The target is a bacterial acyl carrier protein, a small protein of the kind that holds growing acyl chains during biosynthesis. Its binding site is mostly helical, mixing hydrophobic side chains with polar and charged ones.

Target sequence: MTFKYIIYIVEGNFINNEHRVMDKLITKYNLIFEEIFKIKVTDENKSRLVYKKYSQWDSLAQMTLIQSIEETFRIMIPFDEMMCIDSYEHGLDYLTDKLK

Starting binder, a nanobody: QVQLQESGGGLVQAGGSLRLSCAASGSGFRILVMGWYRQAPGKEREQVAGIFNNGSTNYADSVKGRFTISRDNDTVYLQMNSLKPEDTAVYYCAAAITFDSNPGTFTTYWGQGTQVTVSS

Numbering is sequential along each chain and follows no antibody scheme. All structures and binding effects here are computed predictions; none is measured. Each round makes swaps in the running best binder, which is replaced only when a variant comes out ahead.

## Round 1: position 53

Asn53 in CDR2 only grazes target Leu60. What does Asn53Ile do?

Predicted binding is greatly improved, and the swap is kept. Ile53 rests against Leu60, probably because a branched hydrocarbon suits a leucine neighbor better than a polar amide does.

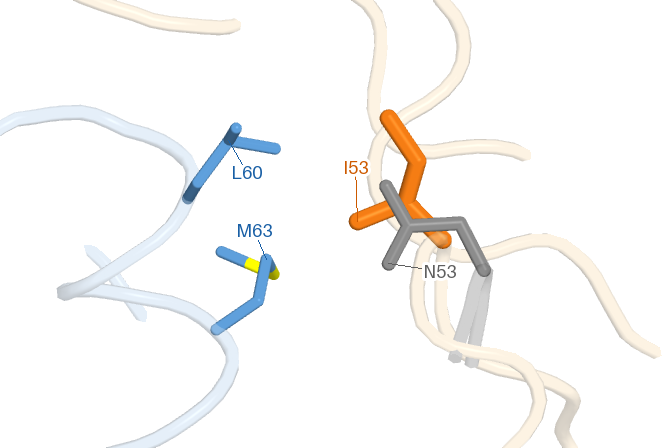
Asn53Ile is shown beside Leu60 and Met63, with the old side chain gray, the new one orange and target residues blue. The close-ups each come from a single predicted structure, whose polar contacts are dashed; only those that persist from model to model count as bonds in the text.

## Round 2: positions 52 and 104

Phe52 lies against target Met63, Ile66, Gln67 and Met82, while Gly104 skims target Tyr51 and Lys52. How do Phe52Tyr and Gly104Leu fare?

The pair is predicted to be advantageous and is carried forward. Tyr52 hydrogen-bonds to target Glu70; Leu104 meets target Asp58 and bonds through its backbone to Tyr51. Binder Thr98 and Pro103 gain bonds to target Ser59, although Ile53 leaves target Leu60. Either swap could supply the benefit.

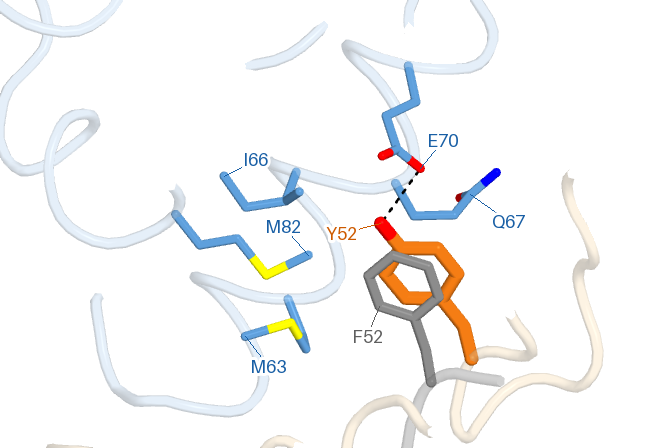
Phe52Tyr is shown with target Met63, Gln67 and Glu70.

## Round 3: positions 58, 105 and 108

Asn58 hydrogen-bonds to target Glu70 and touches Met76. Thr105 brushes target Tyr51, Lys52 and Ser59, and Thr108 contacts target Phe79. What follows from Asn58Asp, Thr105Ala and Thr108Ser?

Predicted binding is sharply reduced, and no reliable complex emerges. Repulsion between Asp58 and Glu70 is a plausible cause, though the other swaps may contribute.

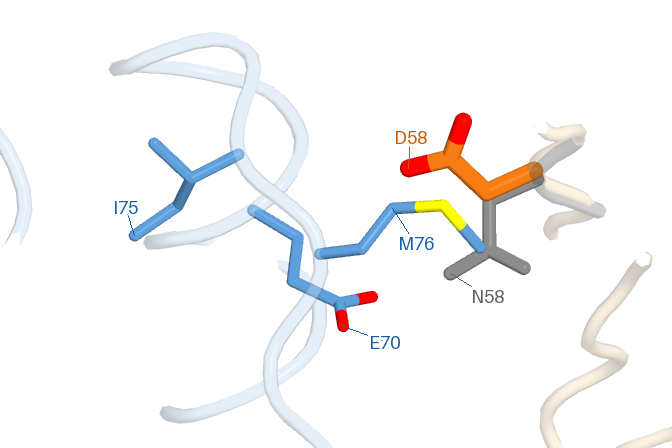
Asn58Asp is overlaid on the earlier pose, near target Glu70, Ile75 and Met76.

## Round 4: positions 56 and 58

Ser56 touches target Gln67, and Asn58 engages target Glu70 and Met76. What about Ser56Asp with Asn58Glu?

This variant comes out far behind in the prediction and cannot be placed with confidence. Two new carboxylates near the target's Glu70 probably create an electrostatic mismatch.

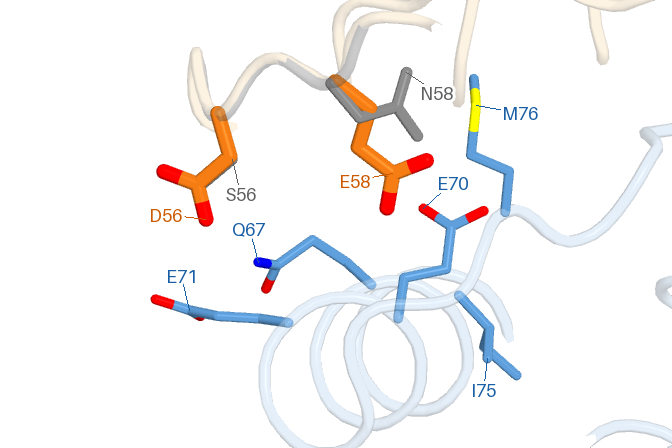
Asn58Glu and Ser56Asp are overlaid on the earlier pose, near target Gln67, Glu70 and Glu71.

## Round 5: positions 32 and 56

Leu32 in CDR1 spans target Ser59, Leu60 and Met63; Ser56 sits against target Gln67. How do Leu32Ile and Ser56Gln compare?

They are far inferior by the score. Gln56 hydrogen-bonds to Gln67, but Ile32 retains only Met63, and two CDR3 bonds to Ser59 disappear. Isoleucine branches closer to the backbone and may fit poorly, though its effect is not isolated.

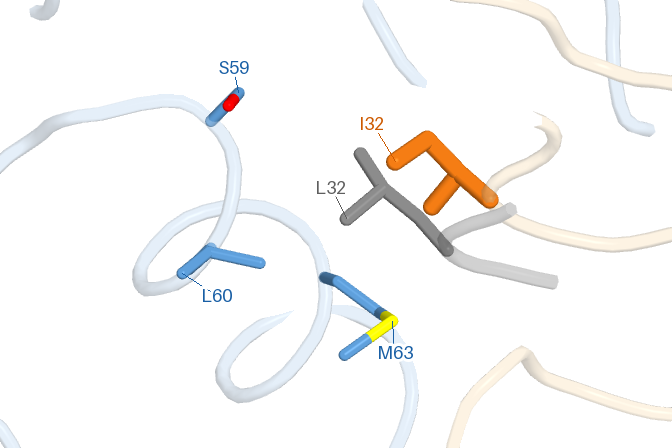
Leu32Ile is shown with target Ser59, Leu60 and Met63.

## Round 6: positions 52 and 106

Tyr52 touches target Gln67 and bonds to Glu70, while Phe106 covers target Gln62, Met63, Met82 and Met83. What happens with Tyr52Phe and Phe106Tyr?

Predicted binding is reduced. Phe52 reaches target Ile66 but cannot hydrogen-bond to Glu70, and Tyr106 loses Met82. The cost could come from removing one hydroxyl or from placing another among methionines.

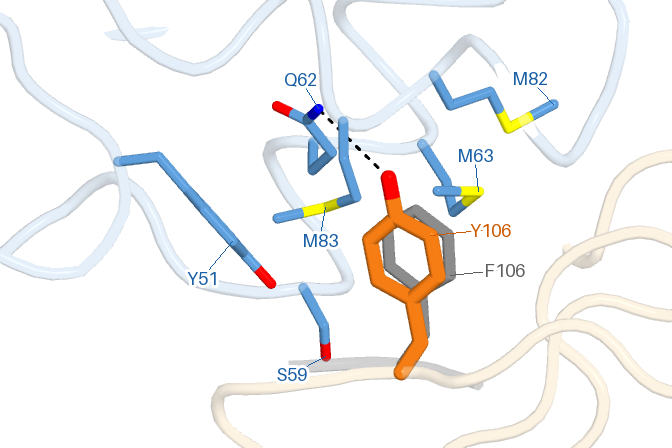
Phe106Tyr is shown with target Gln62, Met63, Met82 and Met83.

## Round 7: positions 105 and 108

In CDR3, Thr105 scarcely reaches target Tyr51, Lys52 and Ser59, and Thr108 leans on target Phe79. What do Thr105Asp and Thr108Ile bring?

They come out ahead in the prediction and join the running best. Asp105 forms a salt bridge with Lys52, while Ile108 keeps the Phe79 contact. The charge pair is an appealing explanation, but the swaps arrive together.

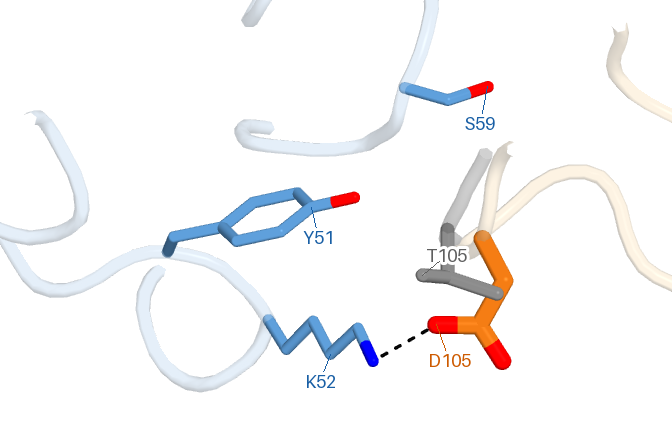
Thr105Asp is shown with target Tyr51, Lys52 and Ser59.

## Round 8: positions 33, 50 and 106

Val33 touches target Phe79 and Met82, Gly50 has no consistent partner, and Phe106 now contacts target Tyr51, Ser59, Met63 and Met83. How do Val33Ala, Gly50Thr and Phe106Ile fare?

Predicted binding is improved, so all three stay. Ala33 and Thr50 both meet Phe79, and Ile106 lies against target Ser59 and Gln62. Binder Gln47 gains a bond to the target's Ile77 backbone, and Tyr52 and Ile53 regain target Met63 and Leu60, while a few other contacts lapse. Redistributing bulk may seat the binder better.

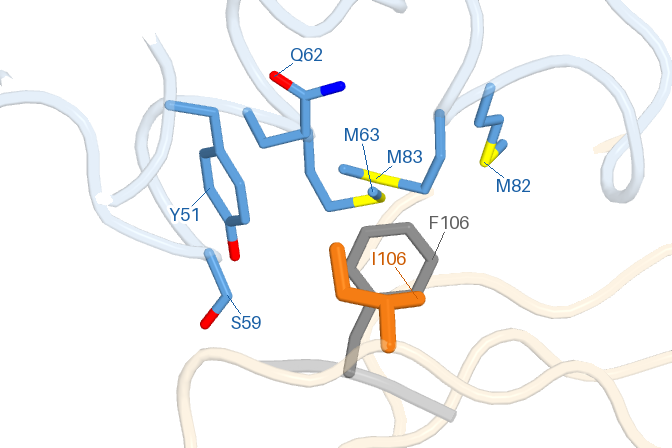
Phe106Ile is shown with target Ser59, Gln62, Met63 and Met83.

## Round 9: position 104

Leu104 rests on target Lys52 and Asp58, with its backbone bonded to target Tyr51. Does Leu104Glu change anything?

Predicted binding is essentially unchanged, and leucine stays. Glu104 keeps those contacts and adds hydrogen bonds to target Ser59, but brings negative charge close to Asp58. The two effects may cancel.

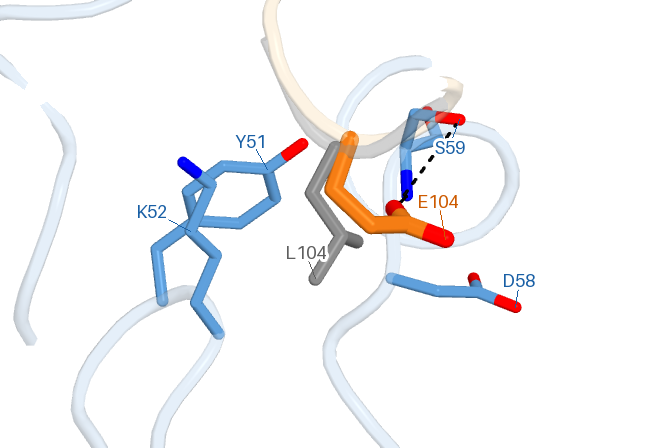
Leu104Glu is shown with target Tyr51, Lys52, Asp58 and Ser59.

## Round 10: positions 32 and 58

Leu32 contacts target Ser59 and Met63. Asn58 touches target Met76 and bonds to Glu70 and the Ile75 backbone. What results from Leu32Asp and Asn58Asp?

The pair is predicted to be severely damaging, leaving no dependable bound arrangement. Asp58 again risks repelling Glu70, and Asp32 would put a charge against methionine; either could be responsible.

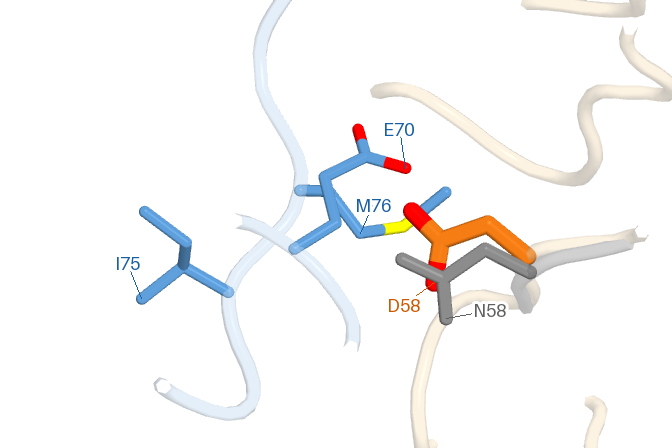
Asn58Asp is superimposed on the earlier pose beside target Glu70, Ile75 and Met76.

## Round 11: positions 35, 56 and 94

Gly35 grazes target Phe79, Ala94 sits against that ring, and Ser56 meets target Gln67. What is the effect of Gly35Met, Ser56Asn and Ala94Leu?

The variant falls behind in the prediction. Asn56 bonds to Gln67, and Met35 and Leu94 contact Phe79, but binder Ala33 and Thr50 lose the ring, and Gln47 loses its bond to target Ile77. The larger side chains may displace useful packing.

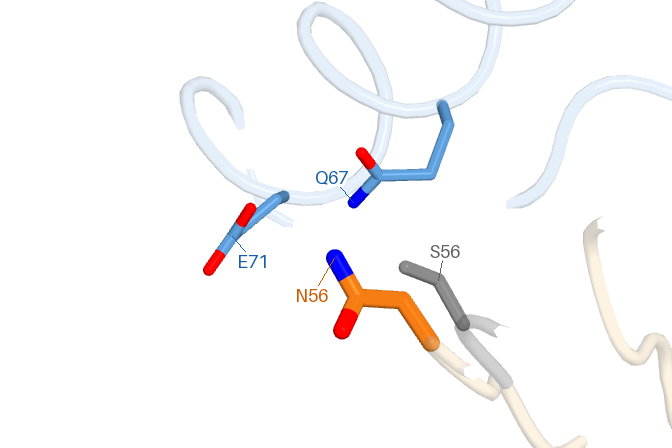
Ser56Asn is shown with target Gln67 and Glu71.

## Round 12: position 52

Tyr52 now reaches target Met63, Ile66, Gln67, Glu70 and Met82, hydrogen-bonding to Glu70. What does Tyr52Pro do?

Predicted binding is greatly reduced. Pro52 makes only a glancing contact with Gln67, and binder Gln47, Ile53 and Asn58 each lose an interaction. Removing the ring probably leaves a gap, and proline may also distort CDR2.

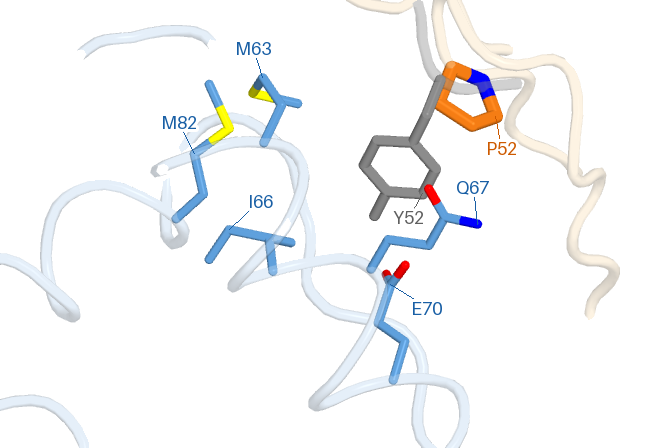
Tyr52Pro is shown with target Met63, Ile66, Gln67 and Glu70.

## Round 13: positions 52 and 108

Tyr52 has those same partners, and Ile108 touches target Phe79. How do the reversions Tyr52Phe and Ile108Thr fare?

They are predicted to be tolerated, with no clear gain, and are not adopted. Phe52 lies against target Ile66, Gln67 and Glu70, and Thr108 still meets Phe79. The hydroxyl at 52 seems dispensable here, which tentatively points to Phe106Tyr as the cost in round 6.

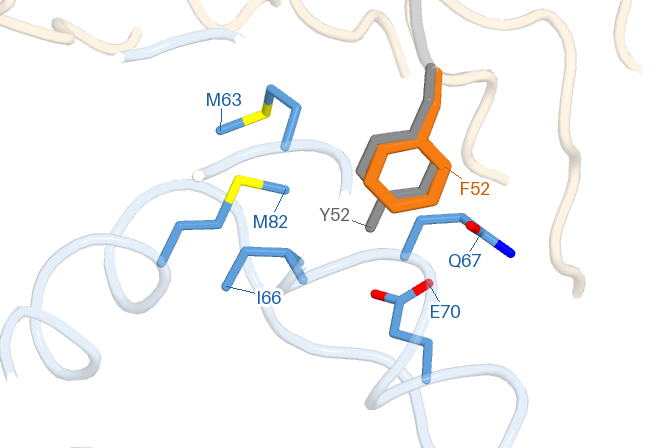
Tyr52Phe is shown with target Ile66, Gln67 and Glu70.

## Round 14: positions 32, 52 and 104

Leu32 touches target Ser59 and Met63, Tyr52 covers the patch around target Gln67, and Leu104 engages target Tyr51, Lys52 and Asp58. What comes of Leu32Ala, Tyr52Leu and Leu104His?

The result is far inferior by the score, with no trustworthy placement on the target. Lost packing at 32 and 52 is a reasonable guess, but there are no contacts to confirm it.

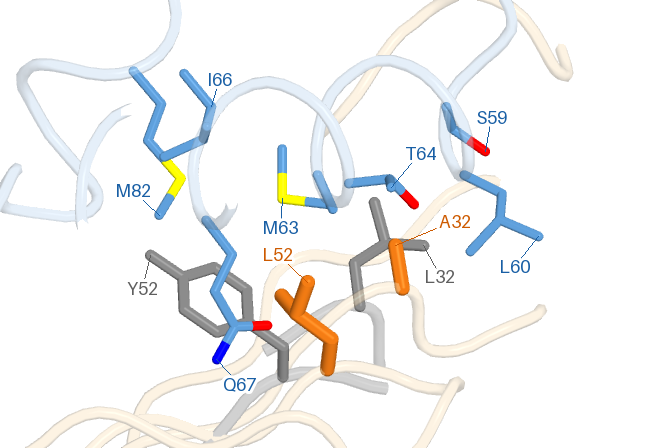
Tyr52Leu and Leu32Ala are shown with target Ser59, Met63, Ile66 and Gln67.

## Round 15: positions 53 and 106

Ile53 leans on target Leu60, and Ile106 on target Ser59 and Gln62. How do Ile53Val and Ile106Thr compare?

They are predicted to be damaging. Val53 hardly reaches Leu60, and Thr106 trades its packing for a hydrogen bond to target Tyr51. Both shed hydrophobic surface, which the new bond apparently does not repay.

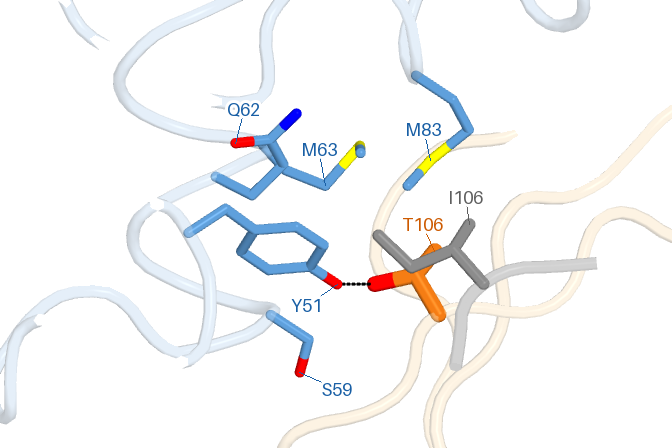
Ile106Thr is shown with target Tyr51, Ser59 and Gln62.

## Round 16: positions 50 and 106

Thr50 contacts target Phe79, and Ile106 still meets target Ser59 and Gln62. What about Thr50Tyr with Ile106Arg?

Predicted binding is reduced. Tyr50 reaches target Glu70, Met76, Ile77 and Phe79 and bonds to the Ile77 backbone, which binder Gln47 releases. Arg106 shifts onto target Met63. A charge beside methionine may be costly, or the tyrosine may crowd its neighbors.

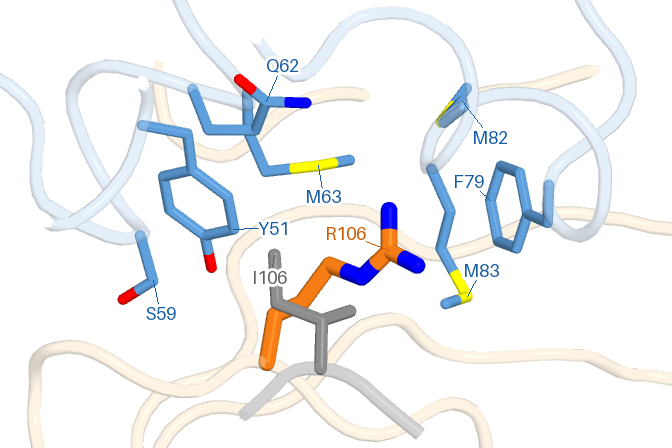
Ile106Arg is shown with target Ser59, Gln62 and Met63.

## Round 17: positions 95 and 104

Ala95 lies at the fringe of target Phe79, while Leu104 engages target Tyr51, Lys52 and Asp58. What do Ala95Phe and Leu104Asn do?

The variant comes out about level in the prediction, so the running best stands. Phe95 remains marginal to the interface. Asn104 keeps leucine's contacts and adds a bond to the target's Ser59 backbone, again suggesting that position 104 accepts varied chemistry.

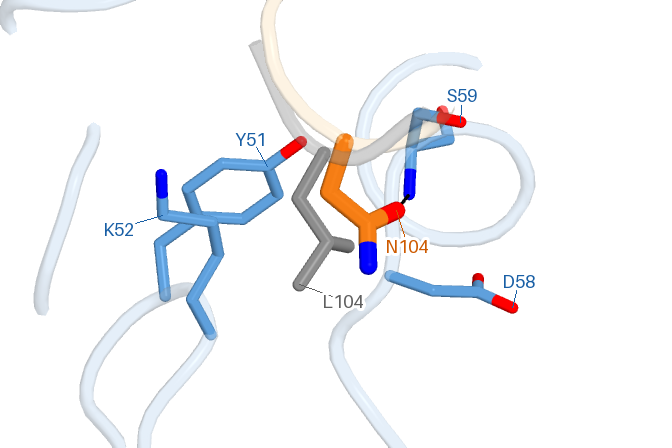
Leu104Asn is shown with target Tyr51, Lys52, Asp58 and Ser59.

## Round 18: positions 56 and 94

Ser56 touches target Gln67, and Ala94 touches target Phe79. Where do Ser56Leu and Ala94Ser lead?

Predicted binding is about unchanged, and neither is kept. Both new residues retain the old partners, suggesting that 56 has room for leucine and that serine is small enough for 94.

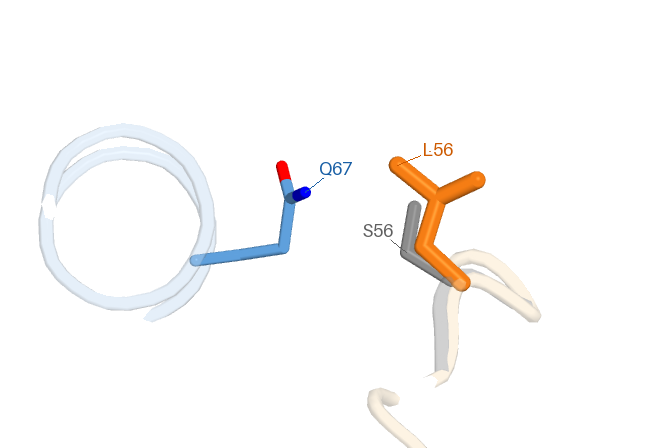
Ser56Leu is shown with target Gln67.

## Round 19: positions 35 and 59

Gly35 and Tyr59 make only slight contact with target Phe79 and Met76, respectively. How do Gly35Arg and Tyr59Asn fare?

They come out far behind in the prediction. Arg35 forms a salt bridge with target Glu70, bonds to the Ile77 backbone and touches Phe79, while Asn59 has no stable partner. Binder Tyr37 and Gln47 lose their bonds to the target backbone, and Thr50 loses Phe79. Arginine may displace more than it supplies, though the second swap could also matter.

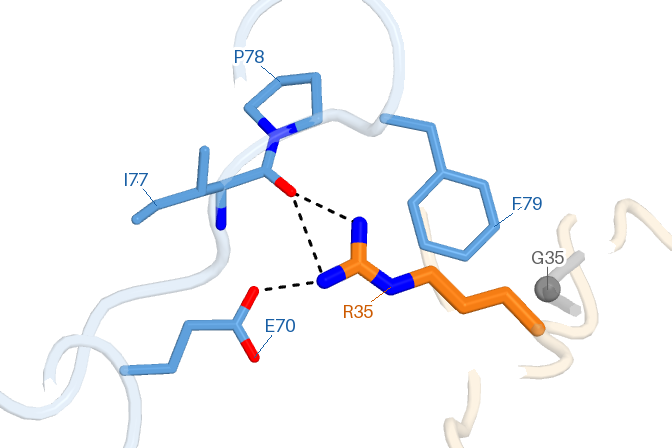
Gly35Arg is shown with target Glu70, Ile77, Pro78 and Phe79.

## The resulting design

The overall best is the round 8 design, whose predicted binding is greatly improved over the start, with a confidently modelled interface. It carries Val33Ala, Gly50Thr, Phe52Tyr, Asn53Ile, Gly104Leu, Thr105Asp, Phe106Ile and Thr108Ile.

Final sequence: QVQLQESGGGLVQAGGSLRLSCAASGSGFRILAMGWYRQAPGKEREQVATIYINGSTNYADSVKGRFTISRDNDTVYLQMNSLKPEDTAVYYCAAAITFDSNPLDITIYWGQGTQVTVSS

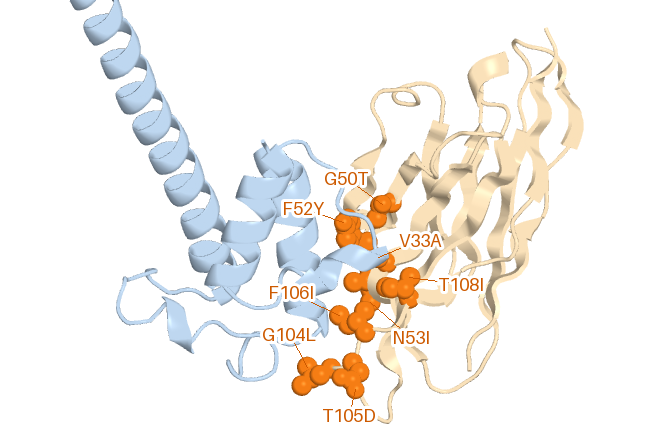
The final complex is shown with the target pale blue, the binder pale orange and side chains that differ from the start as orange spheres.

## What this target wants

The predictions favor an aromatic ring at binder position 52 against the helix bearing target Gln67, and isoleucine at 53 beside target Leu60, the only gain traced to a single swap. Evidence from combined swaps supports leucine at 32, isoleucine at 106, a neutral asparagine at 58 bonding to target Glu70, and aspartate at 105 facing target Lys52. Around target Phe79, they favor compact residues at 33, 35, 50 and 94, with framework Tyr37 and Gln47 bonding to the target backbone. Positions 56, 104 and 108 allow some variety.

The predictions disfavor variants with acidic residues near target Glu70, no ring at 52, polar or charged residues at 106, or bulky additions around target Phe79, even when these bring a new hydrogen bond or salt bridge.